# Redesigning a nanobody against a bacterial Dabb family protein

The starting design is a 112-residue nanobody that sits against a mostly helical patch of its target, a bacterial Dabb family protein. All structures here are models, and every binding outcome is predicted from them rather than measured.

Target sequence: MIKHIVFFKLSEDGMNQKDEIVNKLNNLKNEIDFIVDLEVGLNFAQEDRACDISLIVILNSKEDLEAYAVHDKHIPVVQFIKQYATESKVVDYEVK

Starting nanobody: EVQLVESGGGLVQAGGSLRLSCVASGISLDGQLLAWYRQPPGNERDWVATILNRATKYADSVKGRFTVSRDNAKNTLYLQMNSLEPEDTATYYCWDIDDNIWGQGTLVTVSS

Numbering runs sequentially along each chain, not by an antibody scheme. In the binder's CDR2, Thr50, Leu52, Ala55 and Lys57 together cover target Glu66, Val70, Asp72 and Ile75, while Asn53 hydrogen bonds to target Glu66. Leu33 of CDR1 meets target Ala69.

From the framework, Trp47 lies against target Asp72 and Ile75, and Tyr37 hydrogen bonds to target Gln79. In CDR3, Trp95 spans target Val78, Gln79 and Lys82, and Asn100 and the backbone of Ile97 engage the same lysine.

## Step 1: Lys57→Trp

Binder Lys57 rests against target Val70 and Asp72. With tryptophan there, the design ranks worse, and the start remains the running best. The variant cannot be placed reliably on the target. A rigid indole may be too bulky for a spot that accepts a flexible chain.

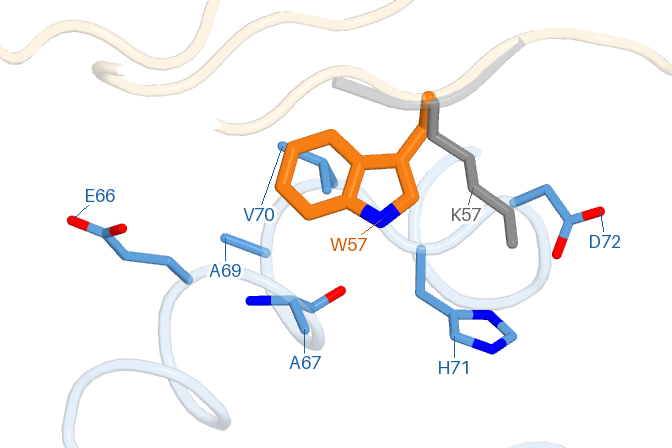
Lys57→Trp is laid onto the earlier pose, with the old side chain gray, the new one orange, and target residues including Val70 and Asp72 blue. The close-ups each come from a single predicted structure, whose polar contacts are dashed; the discussion ignores those that don't recur across predictions.

## Step 2: Leu33→Ile

Binder Leu33, which touches target Ala69, becomes its β-branched isomer. Predicted binding is essentially unchanged, and leucine stays.

The nanobody shifts, bringing Ile33 against target Ile75 and Val78. Binder Lys57 gains a salt bridge to target Asp72, while binder Asp98 and the Gly31 backbone engage target Lys82. Meanwhile, the framework loses its contacts with target Gln79 and Asp72. The gains and losses may cancel.

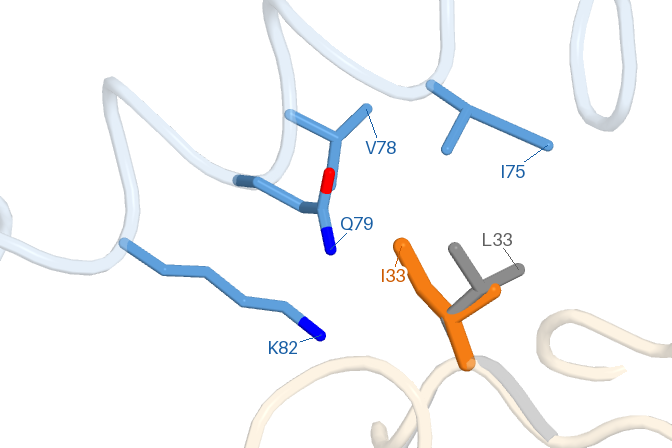
Leu33→Ile is shown near target Ile75 and Val78, with the old binder laid onto the new pose.

## Step 3: Leu52→Tyr, Ala55→Val, Lys57→Ser

In CDR2, Leu52 touches target Glu66, Ala55 touches target Glu66 and Val70, and Lys57 touches target Val70 and Asp72. The triple replacement outperforms the start in silico by a wide margin and becomes the running best.

Tyr52 keeps the contact with target Glu66 and extends to Ala69. Val55 presents more hydrocarbon to the same partners as alanine. Ser57 gives up target Asp72 but stays against Val70 and hydrogen bonds to its backbone. Fuller coverage of this helix plausibly explains the gain, though no single replacement can be credited.

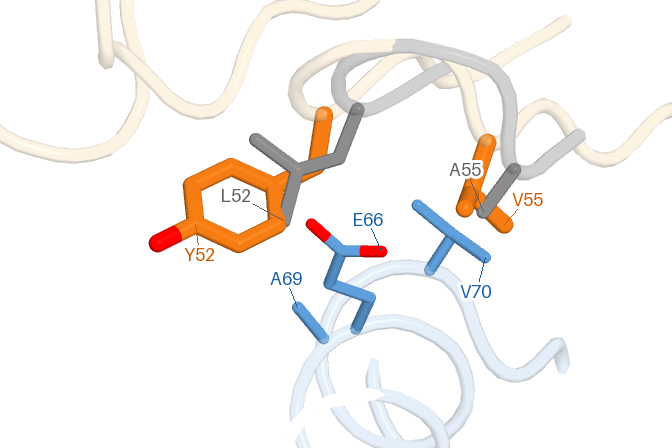
Leu52→Tyr and Ala55→Val appear with target Glu66, Ala69 and Val70.

## Step 4: Trp95→Tyr, Asp98→Ser, Asn100→Arg

Binder Trp95 covers target Val78, Gln79 and Lys82. Binder Asp98 grazes that lysine, while Asn100 lies against it and hydrogen bonds to its backbone. The combination is computed to be strongly unfavorable and is dropped.

No dependable pose emerges. A smaller ring may cover less of the helix, and arginine brings positive charge near the target lysine, but these effects cannot be separated here.

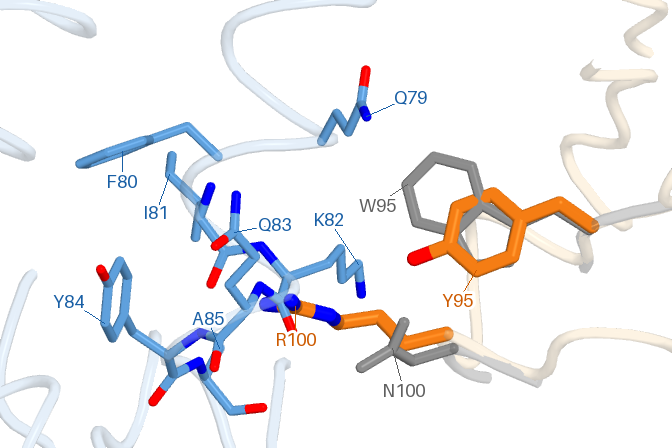
Asn100→Arg and Trp95→Tyr are laid onto the earlier pose beside target Gln79, Lys82 and Gln83.

## Step 5: Asn53→Tyr, Val55→His, Trp95→Tyr

Binder Asn53 hydrogen bonds to target Glu66, binder Val55 meets target Glu66 and Val70, and binder Trp95 spans target Val78, Gln79 and Lys82. This variant ranks far worse, so the running best stands.

Its placement is uncertain. Two new rings could crowd CDR2 and cost the hydrogen bond. Trp95→Tyr is shared with step 4, which makes it a suspect without isolating it.

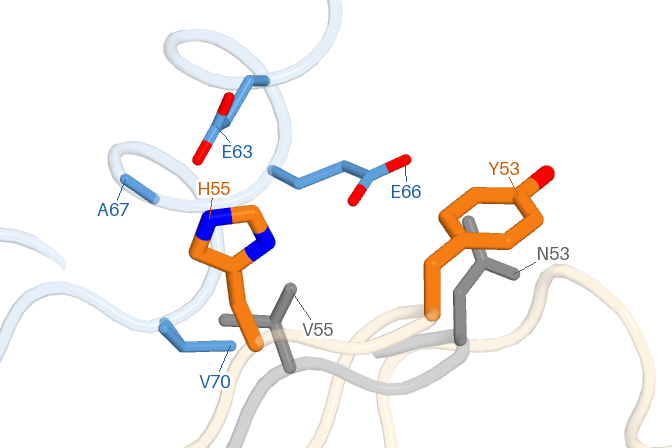
Val55→His and Asn53→Tyr are shown with target Glu63, Glu66, Ala67 and Val70.

## Step 6: Asp30→Glu, Arg54→Lys, Asp98→Pro

Binder Asp30 and Arg54 have no consistent partner on the target, and Asp98 only brushes target Lys82. The variant ranks about level with the running best and is not kept.

Glu30 and Lys54 remain unengaged and preserve the original charges. The Pro98 backbone gains a hydrogen bond to target Lys82, while binder Val55 loses target Val70, possibly an even trade.

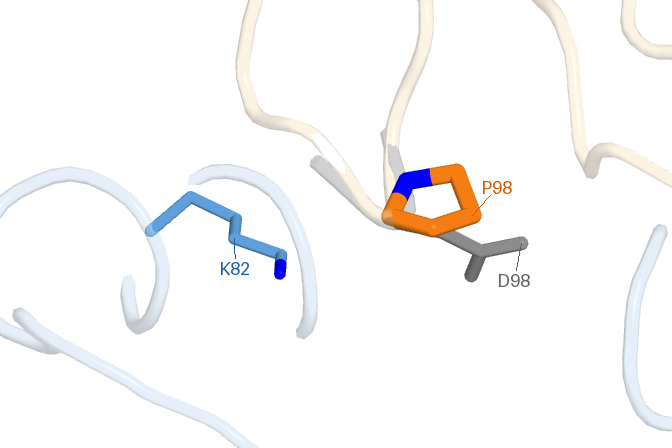
Asp98→Pro is shown beside target Lys82.

## Step 7: Asp98→Ser

Binder Asp98, in marginal contact with target Lys82, is now replaced alone. Predicted binding improves, and Ser98 joins the running best.

Serine makes only faint contact with target Lys82 and Ser88, and binder Val55 loses target Val70, so the contacts do not explain the gain. A small neutral side chain may be easier to accommodate than a carboxylate that forms no salt bridge. The result also suggests that the loss in step 4 involved the other replacements.

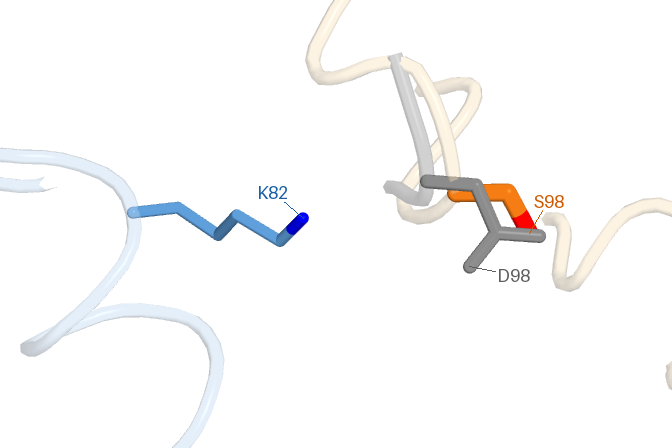
Asp98→Ser appears next to target Lys82.

## Step 8: Ile51→Trp, Tyr52→Trp, Ile97→Ser

Binder Ile51 grazes target Val70, binder Tyr52 covers target Glu66 and Ala69, and the Ile97 backbone hydrogen bonds to target Lys82. The variant underperforms badly in silico and is discarded.

The model settles on no trustworthy arrangement. Adjacent tryptophans may distort or overfill CDR2, although the serine could also contribute.

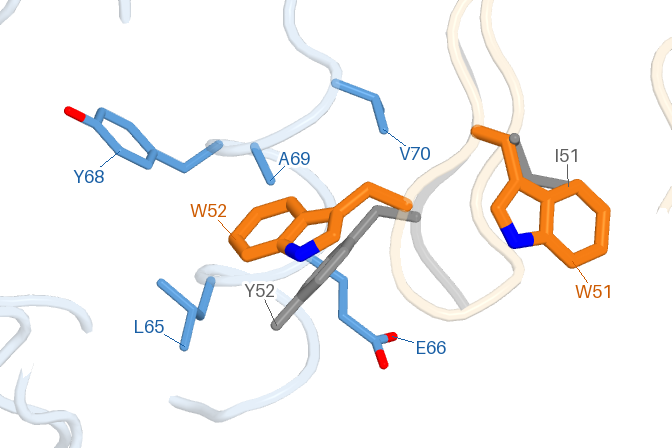
Tyr52→Trp and Ile51→Trp are laid onto the earlier pose near target Glu66, Ala69 and Val70.

## Step 9: Asn100→Glu

Binder Asn100 lies against target Lys82 and hydrogen bonds to its backbone. Glutamate sharply reduces predicted binding, so asparagine stays.

Glu100 forms a salt bridge with the lysine, and binder Val55 regains target Val70. However, the backbone hydrogen bond disappears, and binder Trp95 loses target Val78 and Lys82. Unlike an amide, a carboxylate cannot donate a hydrogen bond, and the charge pair probably fails to repay that loss and the disturbed tryptophan packing.

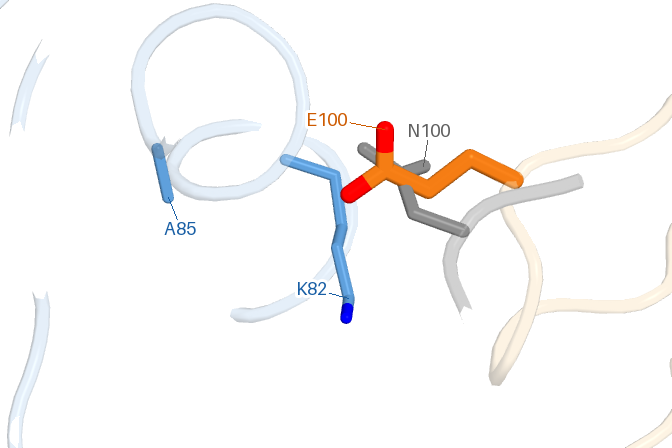
Asn100→Glu is shown with target Lys82 and Ala85.

## Step 10: Ser98→Thr

Binder Ser98 lightly touches target Lys82 and Ser88. Threonine ranks worse and is not carried forward. Only the faint lysine contact remains. Since both residues carry a hydroxyl, the added methyl branch may suit this loop less well.

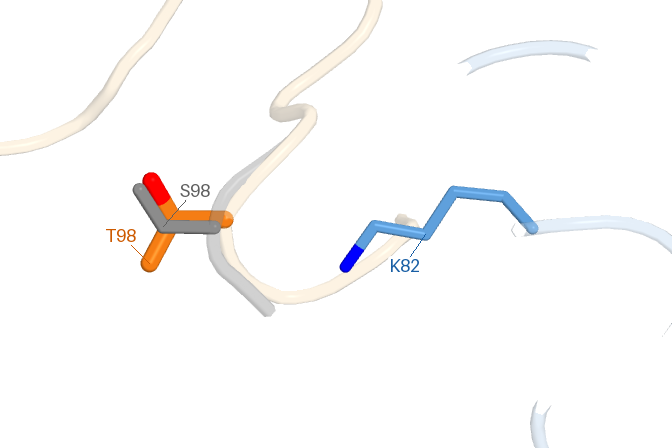
Ser98→Thr is drawn beside target Lys82.

## Step 11: Thr56→Met

Binder Thr56 makes glancing contact with target Val70. Methionine is computed to be roughly neutral, and threonine is retained. The longer side chain has the same slight contact, suggesting that it finds no further target surface to bury.

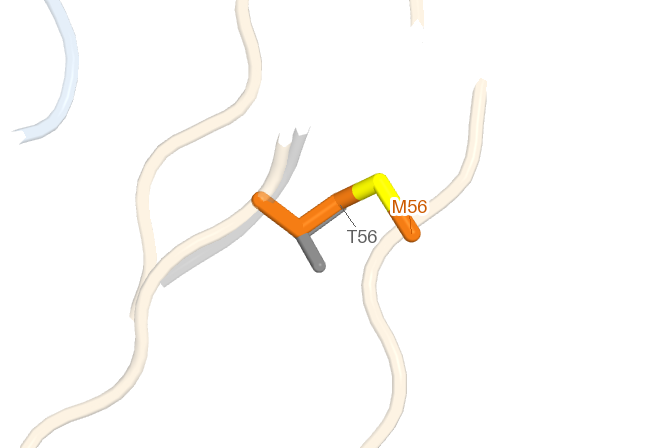
Thr56→Met is shown with no target residue close enough to be drawn.

## Step 12: Thr50→Pro

Binder Thr50 sits against target Val70 and Ile75. The proline variant outperforms the running best in silico and takes its place.

Pro50 touches the same residues, so new partners do not account for the gain. Its nonpolar ring may suit these aliphatic side chains better than a hydroxyl does, and it may also stiffen the base of CDR2.

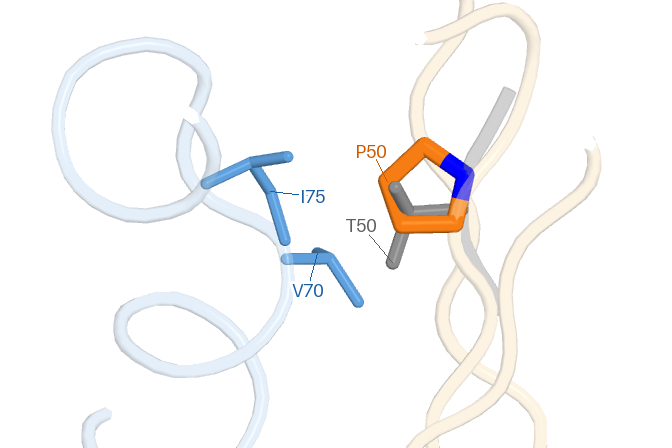
Thr50→Pro appears with target Val70 and Ile75.

## Step 13: Val55→Ile, Ile97→Val, Asn100→His

Binder Val55 touches target Glu66, and binder Ile97 now touches target Val78. The Ile97 backbone and Asn100 both hydrogen bond to target Lys82. Together the replacements rank far worse, and none is kept.

Each new residue retains its predecessor's contacts, which leaves the loss unexplained. Subtle differences in shape may matter, but the responsible position is unknown.

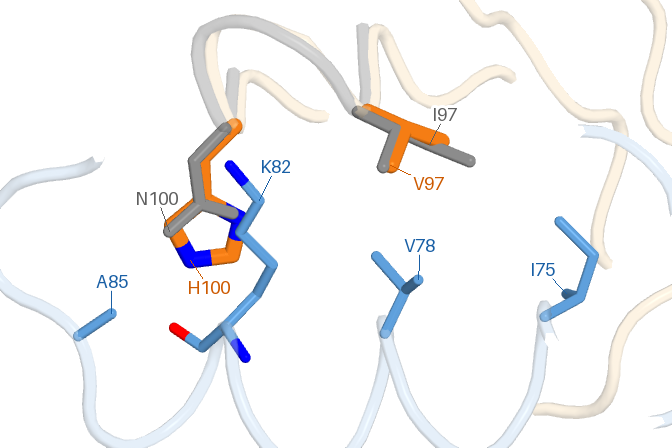
Ile97→Val and Asn100→His are shown with target Ile75, Val78, Lys82 and Ala85.

## Step 14: Val55→Pro

Binder Val55 leans on target Glu66. Proline here is computed to be highly unfavorable, and valine stays.

Pro55 has no stable target contact, and the nanobody shifts. Binder Gln32 and the Asn53 backbone gain hydrogen bonds to target Lys82 and Glu66, respectively, and binder Leu33 reaches target Val78. However, framework Tyr37 loses target Gln79, and Trp47 loses target Asp72. Proline's restricted backbone may reshape CDR2 and unsettle the wider interface.

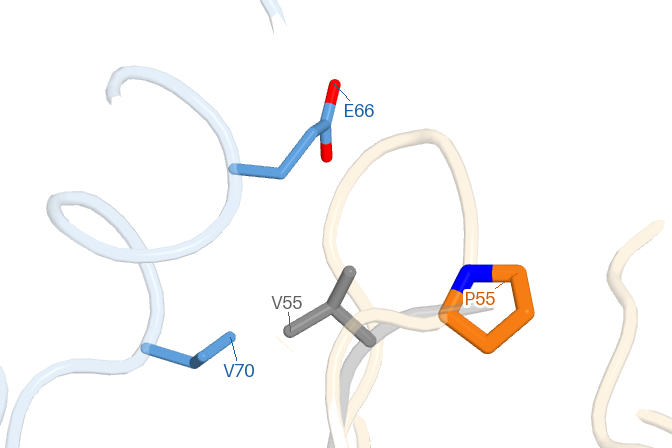
Val55→Pro is drawn with target Glu66 and Val70.

## Step 15: Ile97→Ala

Binder Ile97 touches target Val78 and hydrogen bonds through its backbone to target Lys82. With alanine, predicted binding is about the same, and the running best keeps isoleucine.

Ala97 loses the valine contact but keeps the hydrogen bond, which needs no particular side chain. Binder Leu33 gains target Ile75, and the Ser98 backbone bonds to target Lys82, perhaps compensating.

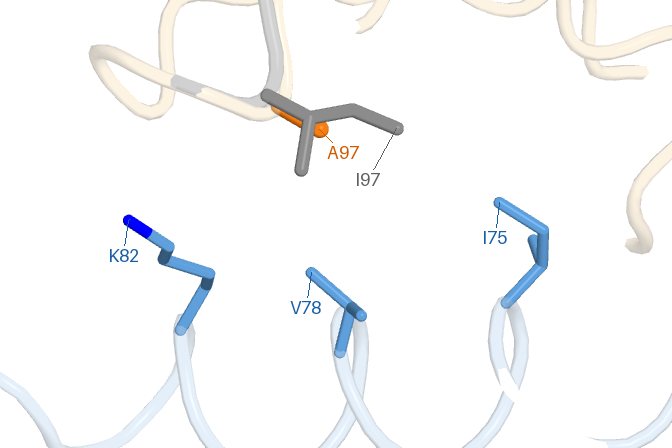
Ile97→Ala appears with target Ile75, Val78 and Lys82.

## Step 16: Ile51→Val, Tyr52→Glu, Ile97→Lys

Binder Ile51 brushes target Val70, binder Tyr52 covers target Glu66 and Ala69, and binder Ile97 engages target Val78 and Lys82. The set underperforms severely in silico and is dropped.

No reliable complex results. Charge repulsion is a plausible cause, since the earlier pose would put binder Glu52 near target Glu66 and binder Lys97 near target Lys82.

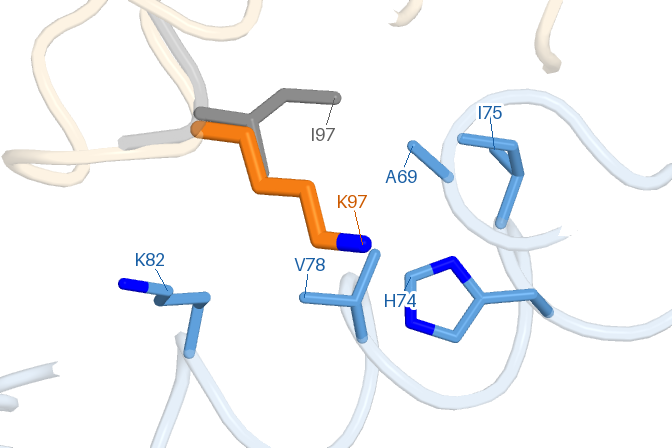
Ile97→Lys is laid onto the earlier pose near target Ile75, Val78 and Lys82.

## Step 17: Asn100→Arg

Binder Asn100 still rests on target Lys82 and hydrogen bonds to its backbone. Predicted binding is greatly reduced with arginine, which is not kept.

Arg100 merely skims target Lys82, Gln83, Ala85 and Thr86, while binder Leu33 gains target Ile75. Both glutamate and arginine lose the backbone hydrogen bond, suggesting that size and bonding geometry matter more here than the sign of the charge.

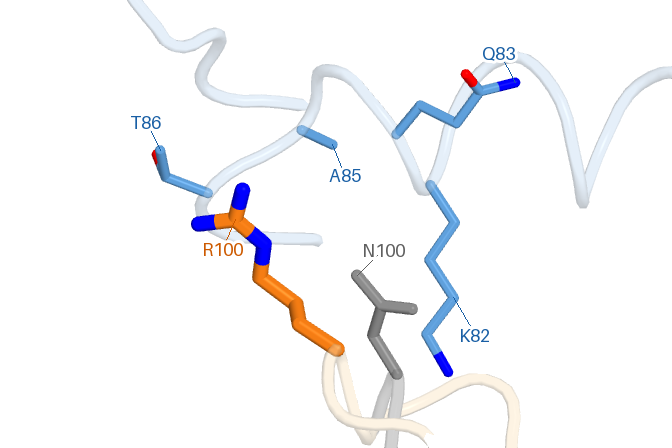
Asn100→Arg is shown near target Lys82, Gln83, Ala85 and Thr86, with the old binder laid onto the new pose.

## The final design

The overall best is the design from step 12, carrying Thr50→Pro, Leu52→Tyr, Ala55→Val, Lys57→Ser and Asp98→Ser. It ranks far better than the start, and its interface is predicted with confidence. Binder Ser57 still touches target Val70, though the hydrogen bond from step 3 does not appear in this model.

Final nanobody: EVQLVESGGGLVQAGGSLRLSCVASGISLDGQLLAWYRQPPGNERDWVAPIYNRVTSYADSVKGRFTVSRDNAKNTLYLQMNSLEPEDTATYYCWDISDNIWGQGTLVTVSS

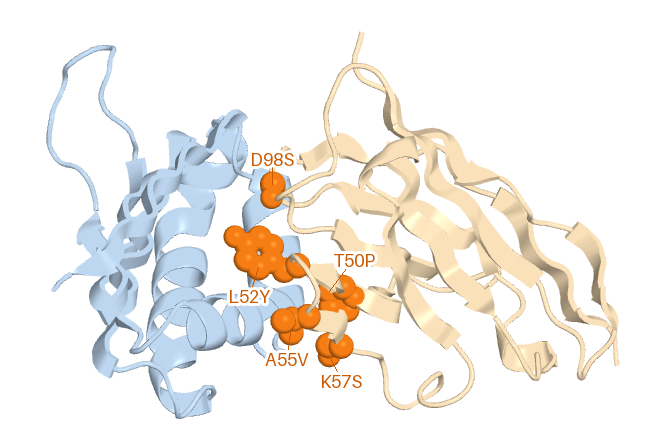
The whole final complex is shown with the target pale blue, the binder pale orange, and side chains that differ from the start as orange spheres.

## What this target wants from a binder

Over target Glu66, Ala69, Val70 and Ile75, the predictions favor a closely fitting CDR2. That means proline at binder position 50, plus aromatic Tyr52, compact aliphatic Val55 and small polar Ser57, a trio supported only as a group. Binder Asn53 supplies a hydrogen bond to target Glu66. The framework aromatics Tyr37 and Trp47 also carry contacts, though neither is varied.

Around target Lys82, the predictions favor keeping the neutral amide of binder Asn100 and placing a small serine at 98. The broad ring of Trp95 also appears worth keeping, although it is never replaced alone. Binder position 97 bonds through its backbone and tolerates alanine, while the replacements at 30, 33, 54 and 56 make little computed difference.

The predictions disfavor tryptophan at binder position 57, proline at 55, threonine in place of Ser98, and long charged side chains at 100, even one that forms a salt bridge. With less certainty, they also argue against crowding CDR2 with further rings or placing like charges opposite target Glu66 and Lys82.